Side-chain swaps in a minibinder for a bacterial nucleotide hydrolase

The starting design is a helical minibinder of 70 residues, modelled with its first and third helices against a bacterial oxidized purine nucleoside triphosphate hydrolase. All structures and binding effects described here come from computation, not measurement.

Target: MDDAIRNRNVDYRGCPDKIDWSTWDPNMHATLLFILRGKKVLLIHKKTGLGAGKVNAPGGKIEEGETAEQAAIREVREEVKIEVDSPTEMGILRFQFVDDECLALHCTVFCASKFQGNPSKTTEAEPFWCSFDEIPYDQMWADDAFWIPGMLSGKKFDGEFVFDGELMLWSNLRWR

Starting design: MSLNKIYQMFIQFVQQEMEKNGGKIPKDDPEMFKEFLKELKKKGLDLDPKDLKKVEQFFKQYIENVLRNQ

Modelled complex:
């Protein structure tokens, strides 16, 4: 039985706080990689995939045979043409979507300040440098404002979030 | 004024309240949001009425997260 089908048999939409995260089993693994230059961060206008039309960091699915770090570096190369060196893992986010697909997403979040190249637009993403004070949270997933400010100050984190489409139903963000 | 600036000011406001009380929010009541709105006006910042519900919803969700983990 598909894990998404099993999760769909529990109506988390009415009781988002009832997920037992200790037995939660993701059906997708992805990464985000925040590239820093001084007091600016590289973000993208996402063109395709989950969250198309939103602002996010570069990232995507972990492919077979990759570590999370390898995937994060590869996705940045593909989406914005930058070669990142020595990313640091900053946190783990777990997202349970309770709409049609019941996506159960495990996301590893990285930061890096060592990189080569200049960001370039691709069919997948349009990059831009953004001052920390100007991060457009109102164009981003609702959880981002909960953890990005602390992450940019150097804090590591773990979080769980429940979404119905773009509506955040429940959150639990913890600093390490 | 952009929503981004308001959200960042709100997060900073909550952090300042926590620092006053040993890393915890001292009370769970609606007066804290009213105090935040007063701070916005004090700095000459007008919140567009159409954005008030979004800001209040963000405030509530953020506060619930802080309370859950303090």
């Amino acid at each position: 039985m598909d894990d998404a089908i099993r999760n769909r048999n529990v109506d988390y939409r009415g009781c988002p706080d009832k997920i037992d995260w200790s037995t939660w089993d993701p059906n997708m693994h992805a990464t985000l990689l925040f590239i820093l230059r001084g007091k600016k961060v590289l973000l993208i206008h996402k063109k395709t995939g989950l969250g198309a039309g939103k602002v996010n960091a570069p990232g995507g699915k972990i492919e077979e045979g990759e570590t999370a770090e390898q995937a994060a570096i590869r996705e940045v190369r593909e989406e914005v043409k930058i070669e990142v060196d020595s990313p640091t893992e900053m946190g783990i986010l777990r997202f349970q979507f309770v709409d049609d697909e019941c996506l159960a997403l495990h996301c590893t979040v990285f930061c890096a300040s060592k990189f080569q190249g200049n960001p370039s637009k691709t069919t997948e993403a349009e990059p831009f440098w953004c001052s920390f004070d100007e991060i457009p949270y109102d164009q981003m997933w609702a959880d981002d404002a909960f953890w990005i400010p602390g992450m940019l100050s150097g804090k590591k984190f773990d979080g769980e979030f429940v979404f119905d489409g773009e509506l955040m139903l429940w959150s639990n963000l913890r600093w390490r | 004024m952009s929503l981004n600036k308001i959200y960042q000011m709100f997060i900073q406001f909550v952090q300042q309240e926590m620092e006053k009380n040993g890393g915890k929010i001292p009370k769970d009541d609606p007066e804290m949001f009213k105090e935040f709105l007063k701070e916005l006006k004090k700095k000459g910042l007008d919140l567009d009425p159409k954005d008030l519900k979004k800001v209040e919803q963000f405030f509530k969700q953020y506060i619930e997260n802080v309370l859950r983990n303090q």

Below, residues numbered up to 70 are the binder's, and those above 130 are the target's. On helix 1, L3 touches D138, while N4 and Q8 hydrogen bond to the backbone of a target loop at Y137 and D133. On helix 3, F58, Y62 and N65 gather around F146 in a target helix. Q61 bonds to the backbone of M168, and N65, R68 and N69 follow the strand running from W170 to W175. Each trial alters the working design, the best so far, and is compared with it.

Q: Trial 1 makes Y62I+N65G, both on helix 3. What happens?

A: The variant is predicted to bind more weakly, and no reliable pose emerges. Y62 and N65 both lie against F146, and N65 also bonds to the L173 backbone. Losing an aromatic ring and an entire side chain probably leaves F146 poorly covered.

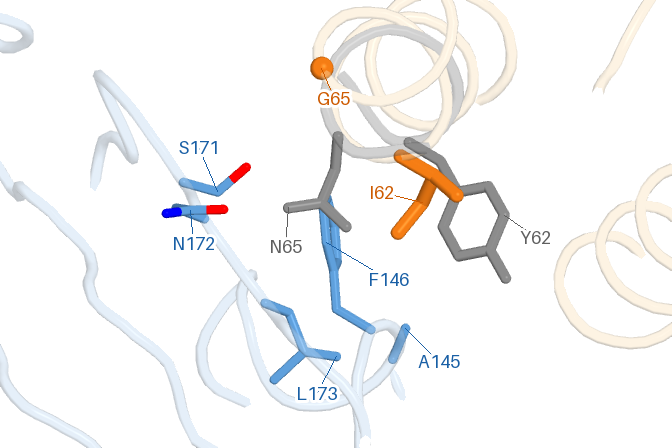
Y62I+N65G overlaid on the earlier pose near F146 and L173, with old side chains gray, new ones orange and target residues blue. Throughout, dashed lines are the polar contacts of just the one model drawn; the text goes by what most predictions agree on, which may be fewer bonds.

Q: How does N4F+Q61I+N65M fare in trial 2, which changes both contacting helices?

A: It is expected to bind more weakly, with its placement uncertain. The original amides bond to the target backbone at Y137, M168 and L173. None of the hydrophobic replacements can donate such a bond, which may explain the loss.

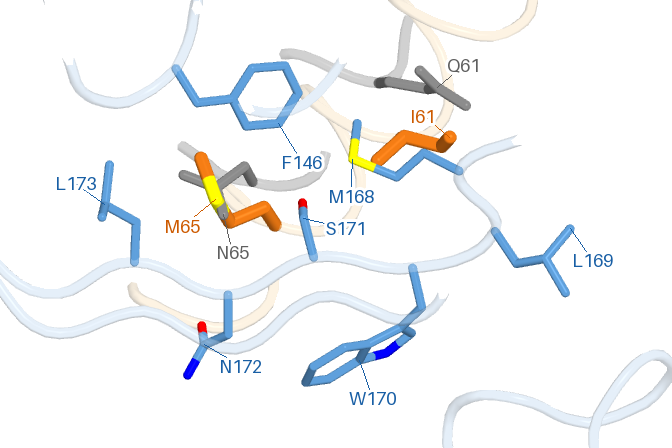
Q61I+N65M near F146, M168 and L173.

Q: Trial 3 combines L3A on helix 1 with Y62N+N69F on helix 3. What follows?

A: Weaker binding is predicted, without a dependable pose. The swaps shrink the side chains touching D138 and F146, and remove the amide through which N69 bonds to N172 and L173. Any of these could matter.

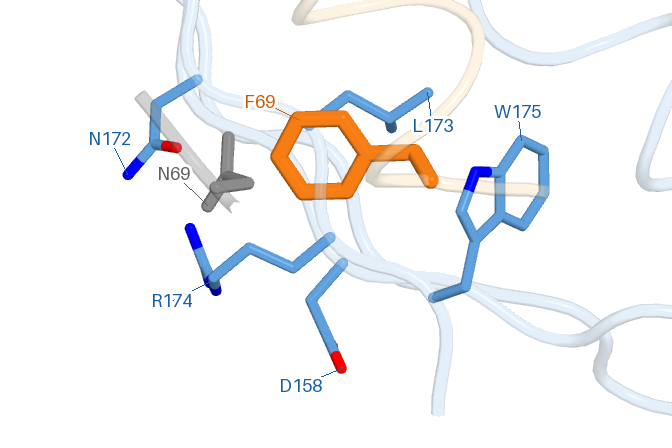
N69F overlaid on the earlier pose near N172, L173 and R174.

Q: What does Y7W+I11V+Y62D do in trial 4?

A: This design is modelled to bind more weakly and cannot be placed with confidence. On helix 1, Y7 only grazes Y137 and D138, as I11 does A145 and P149. Y62D is a plausible culprit, since it trades a ring beside the nonpolar F146 for a negative charge.

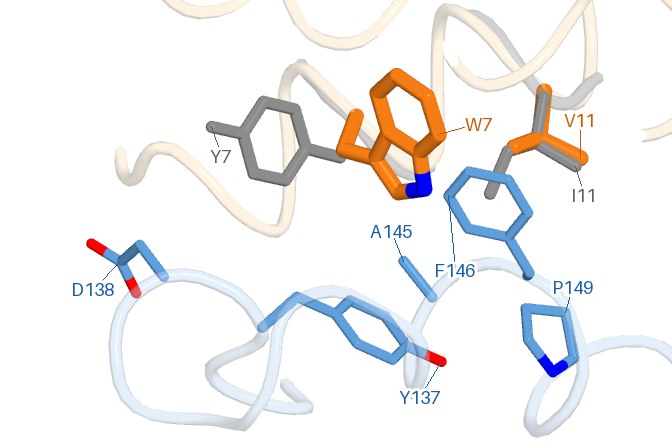
Y7W+I11V overlaid on the earlier pose near Y137, D138, A145 and P149.

Q: Trial 5 makes F58Y+Y62I, one turn apart on helix 3. What is the result?

A: The prediction is weaker binding, with no trustworthy pose. F58 rests on A145 and F146, nonpolar side chains that offer an added hydroxyl no partner. Isoleucine at 62 is hydrophobic but may lack the reach and flat face of tyrosine.

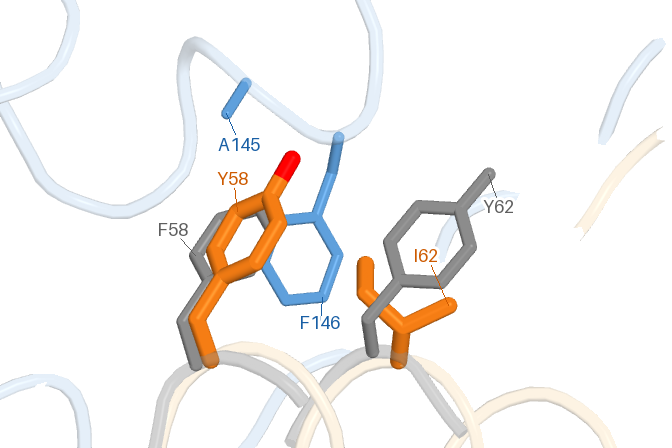
F58Y+Y62I overlaid on the earlier pose near A145 and F146.

Q: How does trial 6, Y7F+Y62F+N65D, compare?

A: It is predicted to bind more weakly, and its pose is unresolved. Both tyrosines keep their rings and lose only a hydroxyl. Aspartate resembles asparagine in shape, but brings a charge next to F146 and cannot donate a bond to the L173 backbone, so chemistry may matter here as well as size.

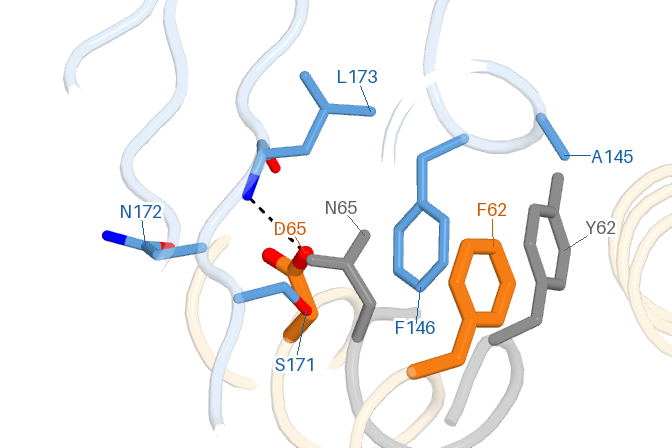
Y62F+N65D near F146, S171 and L173.

Q: Trial 7 pairs Y7V on helix 1 with R68F near the end of helix 3. What happens?

A: The pair is expected to bind more weakly, with no convincing placement. Y7 has little contact to lose, whereas R68 lies along W170 and N172 and bonds to the S171 backbone. Phenylalanine could in principle meet the tryptophan, but cannot supply that bond.

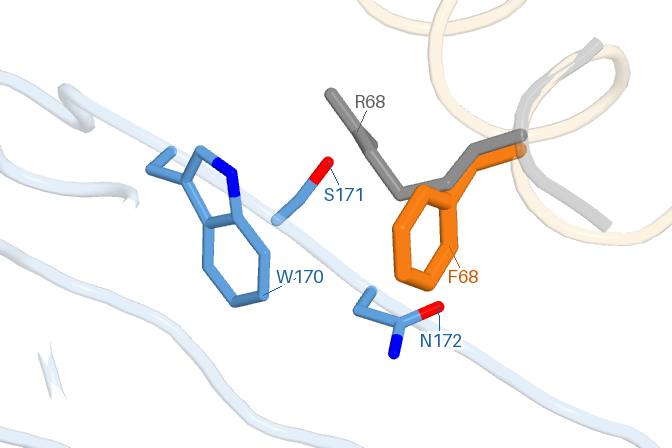
R68F overlaid on the earlier pose near W170, S171 and N172.

Q: What comes of I11G+R68K in trial 8?

A: Binding is predicted to be weaker, and the pose is in doubt. Lysine keeps the charge at 68 but lacks the flat, multi-donor tip of arginine, which may suit W170 and S171. Glycine also removes the light touch of I11 on A145 and P149, and can destabilize a helix.

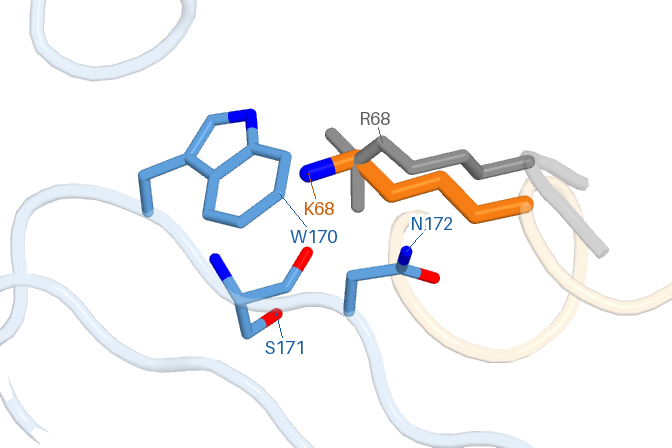
R68K overlaid on the earlier pose near W170, S171 and N172.

Q: Trial 9 introduces L3P+Y62N+R68F. How does it fare?

A: It is computed to bind more weakly, lacking a reliable pose. Proline replaces the leucine touching D138 at the start of helix 1. Helix 3 gives up both its tyrosine beside F146 and its arginine bond to S171, so the harm cannot be assigned to one swap.

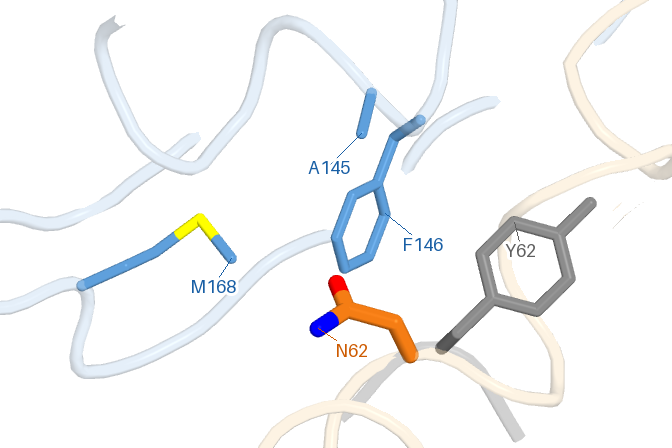
Y62N overlaid on the earlier pose near A145, F146 and M168.

Q: In trial 10, what is the effect of Y7L+N65F?

A: The variant is predicted to bind more weakly and finds no secure placement. Y7 is marginal to the interface, while N65 sits between F146 and L173. A phenyl ring matches those nonpolar neighbors, but it cannot bond to the backbone and may be too bulky.

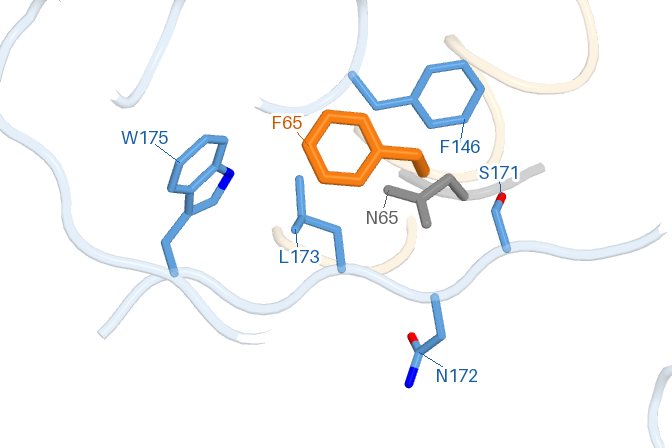
N65F near F146, S171 and L173.

Q: Trial 11 changes two neighbors on helix 3, R68F+N69Q. What follows?

A: Weaker binding is expected, with the pose uncertain. Phenylalanine cannot make the arginine's bond to S171. Glutamine keeps an amide at 69, though its extra carbon could put that group out of register with N172 and L173.

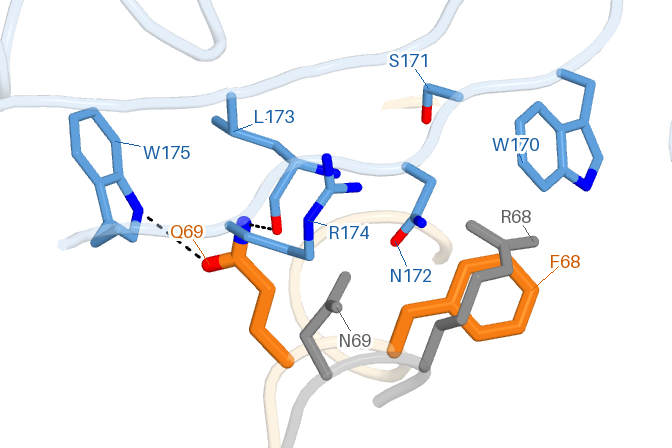
R68F+N69Q near W170, S171, N172 and L173.

Q: What does N4S+Q15L+N65S do in trial 12?

A: It is predicted to bind far more tightly and becomes the working design. The binder shifts position. N4 had touched P136 and bonded to Y137, whereas S4 bonds to the backbone of D133 and I135. Q15 had no steady partner, but L15 lies against W175 and K155, suitable company for a hydrophobic side chain.

S65 retains the contact with F146 and the bond to L173, and adds bonds to S171 and the N172 backbone. Its own backbone now bonds to that of L173, suggesting that a small side chain lets the helix approach the strand. Elsewhere, S2 and K5 engage D133 and I11 settles on P149, while Q8 leaves the loop and Q61 loses its bond to M168. The three swaps share the credit.

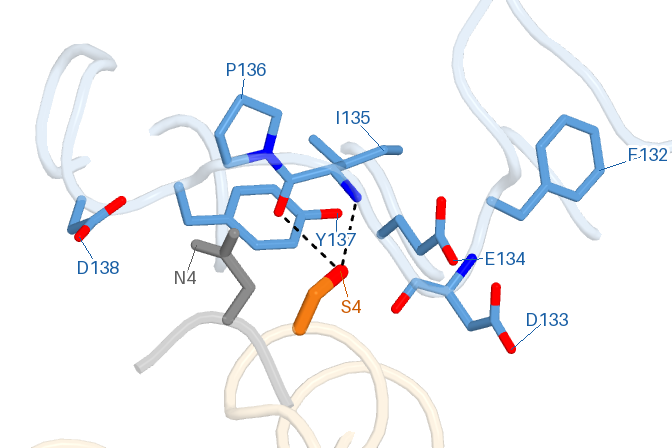
N4S near D133, I135, P136 and Y137.

Q: Trial 13 applies R68Q+N69S to the end of helix 3. What is the result?

A: This variant is modelled to bind more weakly and is set aside. S69 preserves the asparagine's links to N172, L173 and R174. Q68 touches and bonds to W170, but loses the arginine's contact with N172 and its bond to the S171 backbone. That shorter reach is the likelier cause, and a gained contact between M18 and W175 does not make up for it.

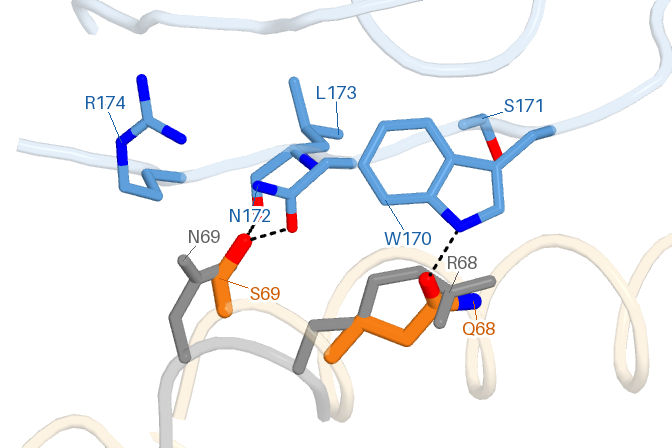
R68Q+N69S near W170, S171, N172 and L173.

Q: How does Q8G+Q12L, on helix 1, fare in trial 14?

A: Tighter binding is predicted, and both swaps join the working design. Q8 had rested on P149, and Q12 had bonded to S153 and the P149 backbone. G8 now only brushes P149, and L12 lightly meets P149, G150 and S153. S2 also loses its bond to D133, and S4 its packing against E134 and I135. These mostly diminished contacts do not explain the gain.

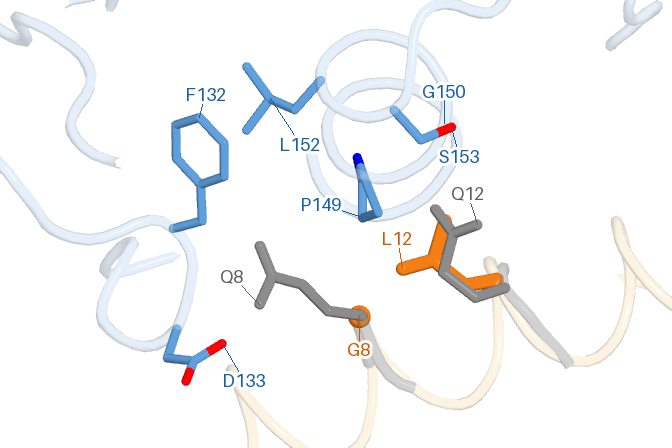
Q8G+Q12L near P149, G150 and S153.

Q: Trial 15 makes I11L on helix 1 and V66Q on helix 3, or I11L+V66Q. What happens?

A: The design is expected to bind far more weakly. L11 touches P149 as isoleucine did. V66 only skimmed L173, and Q66 gains a bond to its backbone, but S65 loses its bond to N172 and its backbone-to-backbone bond with L173. The longer glutamine may disturb the close fit next door, although an effect of L11 cannot be excluded.

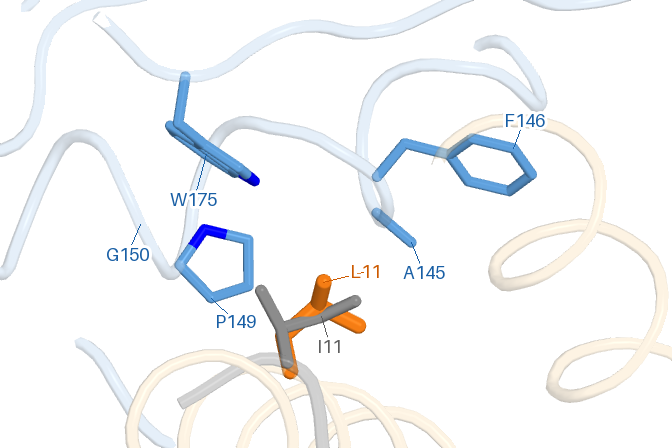
I11L near A145, F146 and P149.

Q: What comes of S4G+Y62H in trial 16?

A: It is predicted to bind much more weakly, with no dependable pose. S4 bonds to the I135 backbone and touches Y137, and glycine has no hydroxyl to offer. In the working design, Y62 lies against F146 and L173 and bonds to W175, a span that the shorter histidine probably cannot cover.

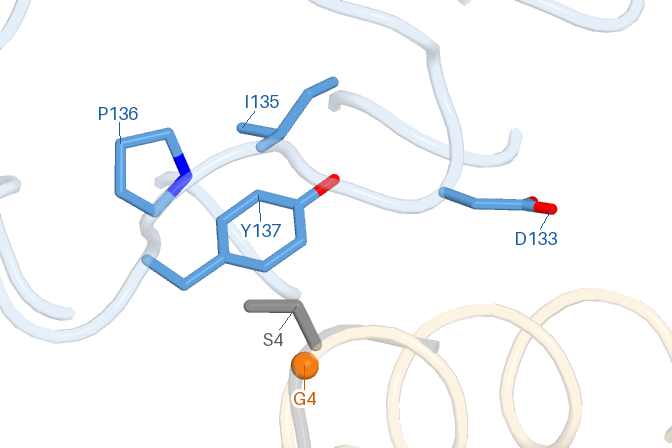
S4G overlaid on the earlier pose near I135, P136 and Y137.

Q: Trial 17 makes F58M+S65Q on helix 3. How does it compare?

A: Far weaker binding is computed. M58 keeps the phenylalanine's contacts with A145 and F146. Q65 still reaches L173, but loses the serine's links to F146, S171 and N172, along with the backbone-to-backbone bond. Y62, R68 and N69 each lose a contact with the strand, though Y7 gains one with Y137. The larger residue at 65 seems to hold the helix away.

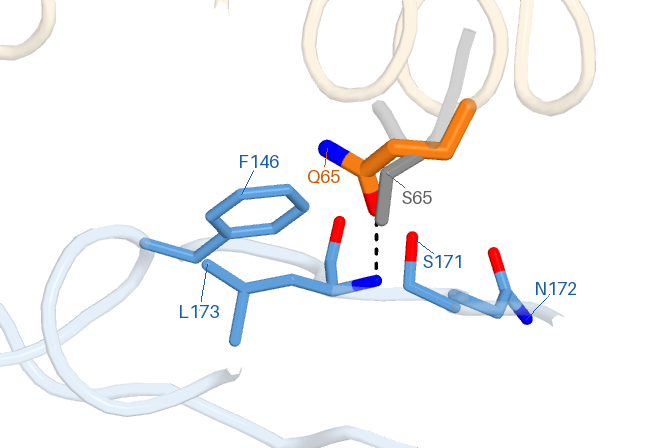
S65Q near F146, S171, N172 and L173.

Q: What does I11A+L12K+Y62R do in trial 18?

A: The variant is predicted to bind far more weakly and cannot be placed reliably. Alanine trims the side chain resting on P149, and lysine puts a charge beside P149, G150 and S153. Arginine replaces the ring that meets F146, L173 and W175, and these nonpolar neighbors probably suit it poorly.

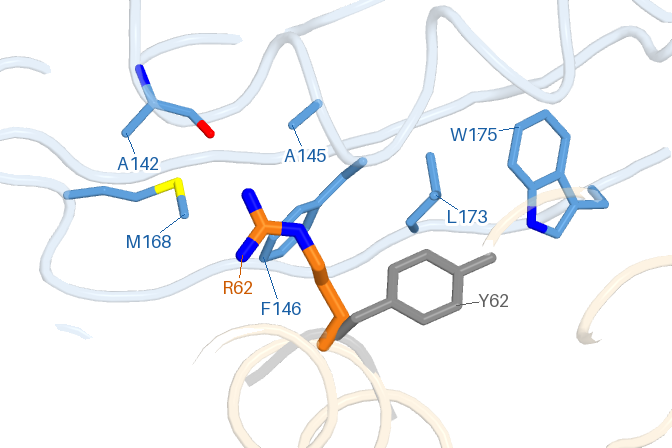
Y62R overlaid on the earlier pose near F146, L173 and W175.

The best design overall comes from trial 14 and carries N4S+Q8G+Q12L+Q15L+N65S. It is predicted to bind far more tightly than the start, with a confidently modelled interface.

Final design: MSLSKIYGMFILFVLQEMEKNGGKIPKDDPEMFKEFLKELKKKGLDLDPKDLKKVEQFFKQYIESVLRNQ

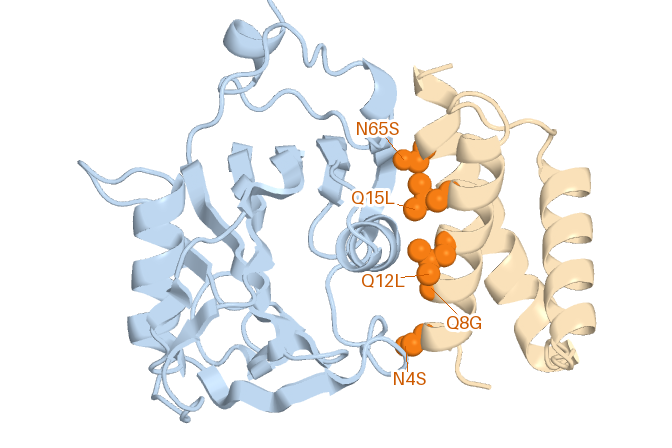
The final complex, with the target pale blue, the binder pale orange and side chains that differ from the start as orange spheres.

Along the target strand, the predictions favor a close approach rich in backbone hydrogen bonds. That means a small serine at binder position 65, arginine at 68 to reach W170, S171 and N172, and a short polar residue such as asparagine at 69. Around F146, they favor F58 and Y62, with the tyrosine also bonding to W175. On helix 1, they favor serine at 4 for the I135 backbone, K5 beside D133, and hydrophobic side chains at 11, 15 and 18 to cover P149 and W175. Glycine at 8 with leucine at 12 is also preferred, for unclear reasons.

The predictions argue against bulk at 65, a long polar residue at 66, and replacing Y62 or R68. Since every swap came with others, these preferences are inferences, and the best supported is to preserve the fit of helix 3 against F146 and the strand.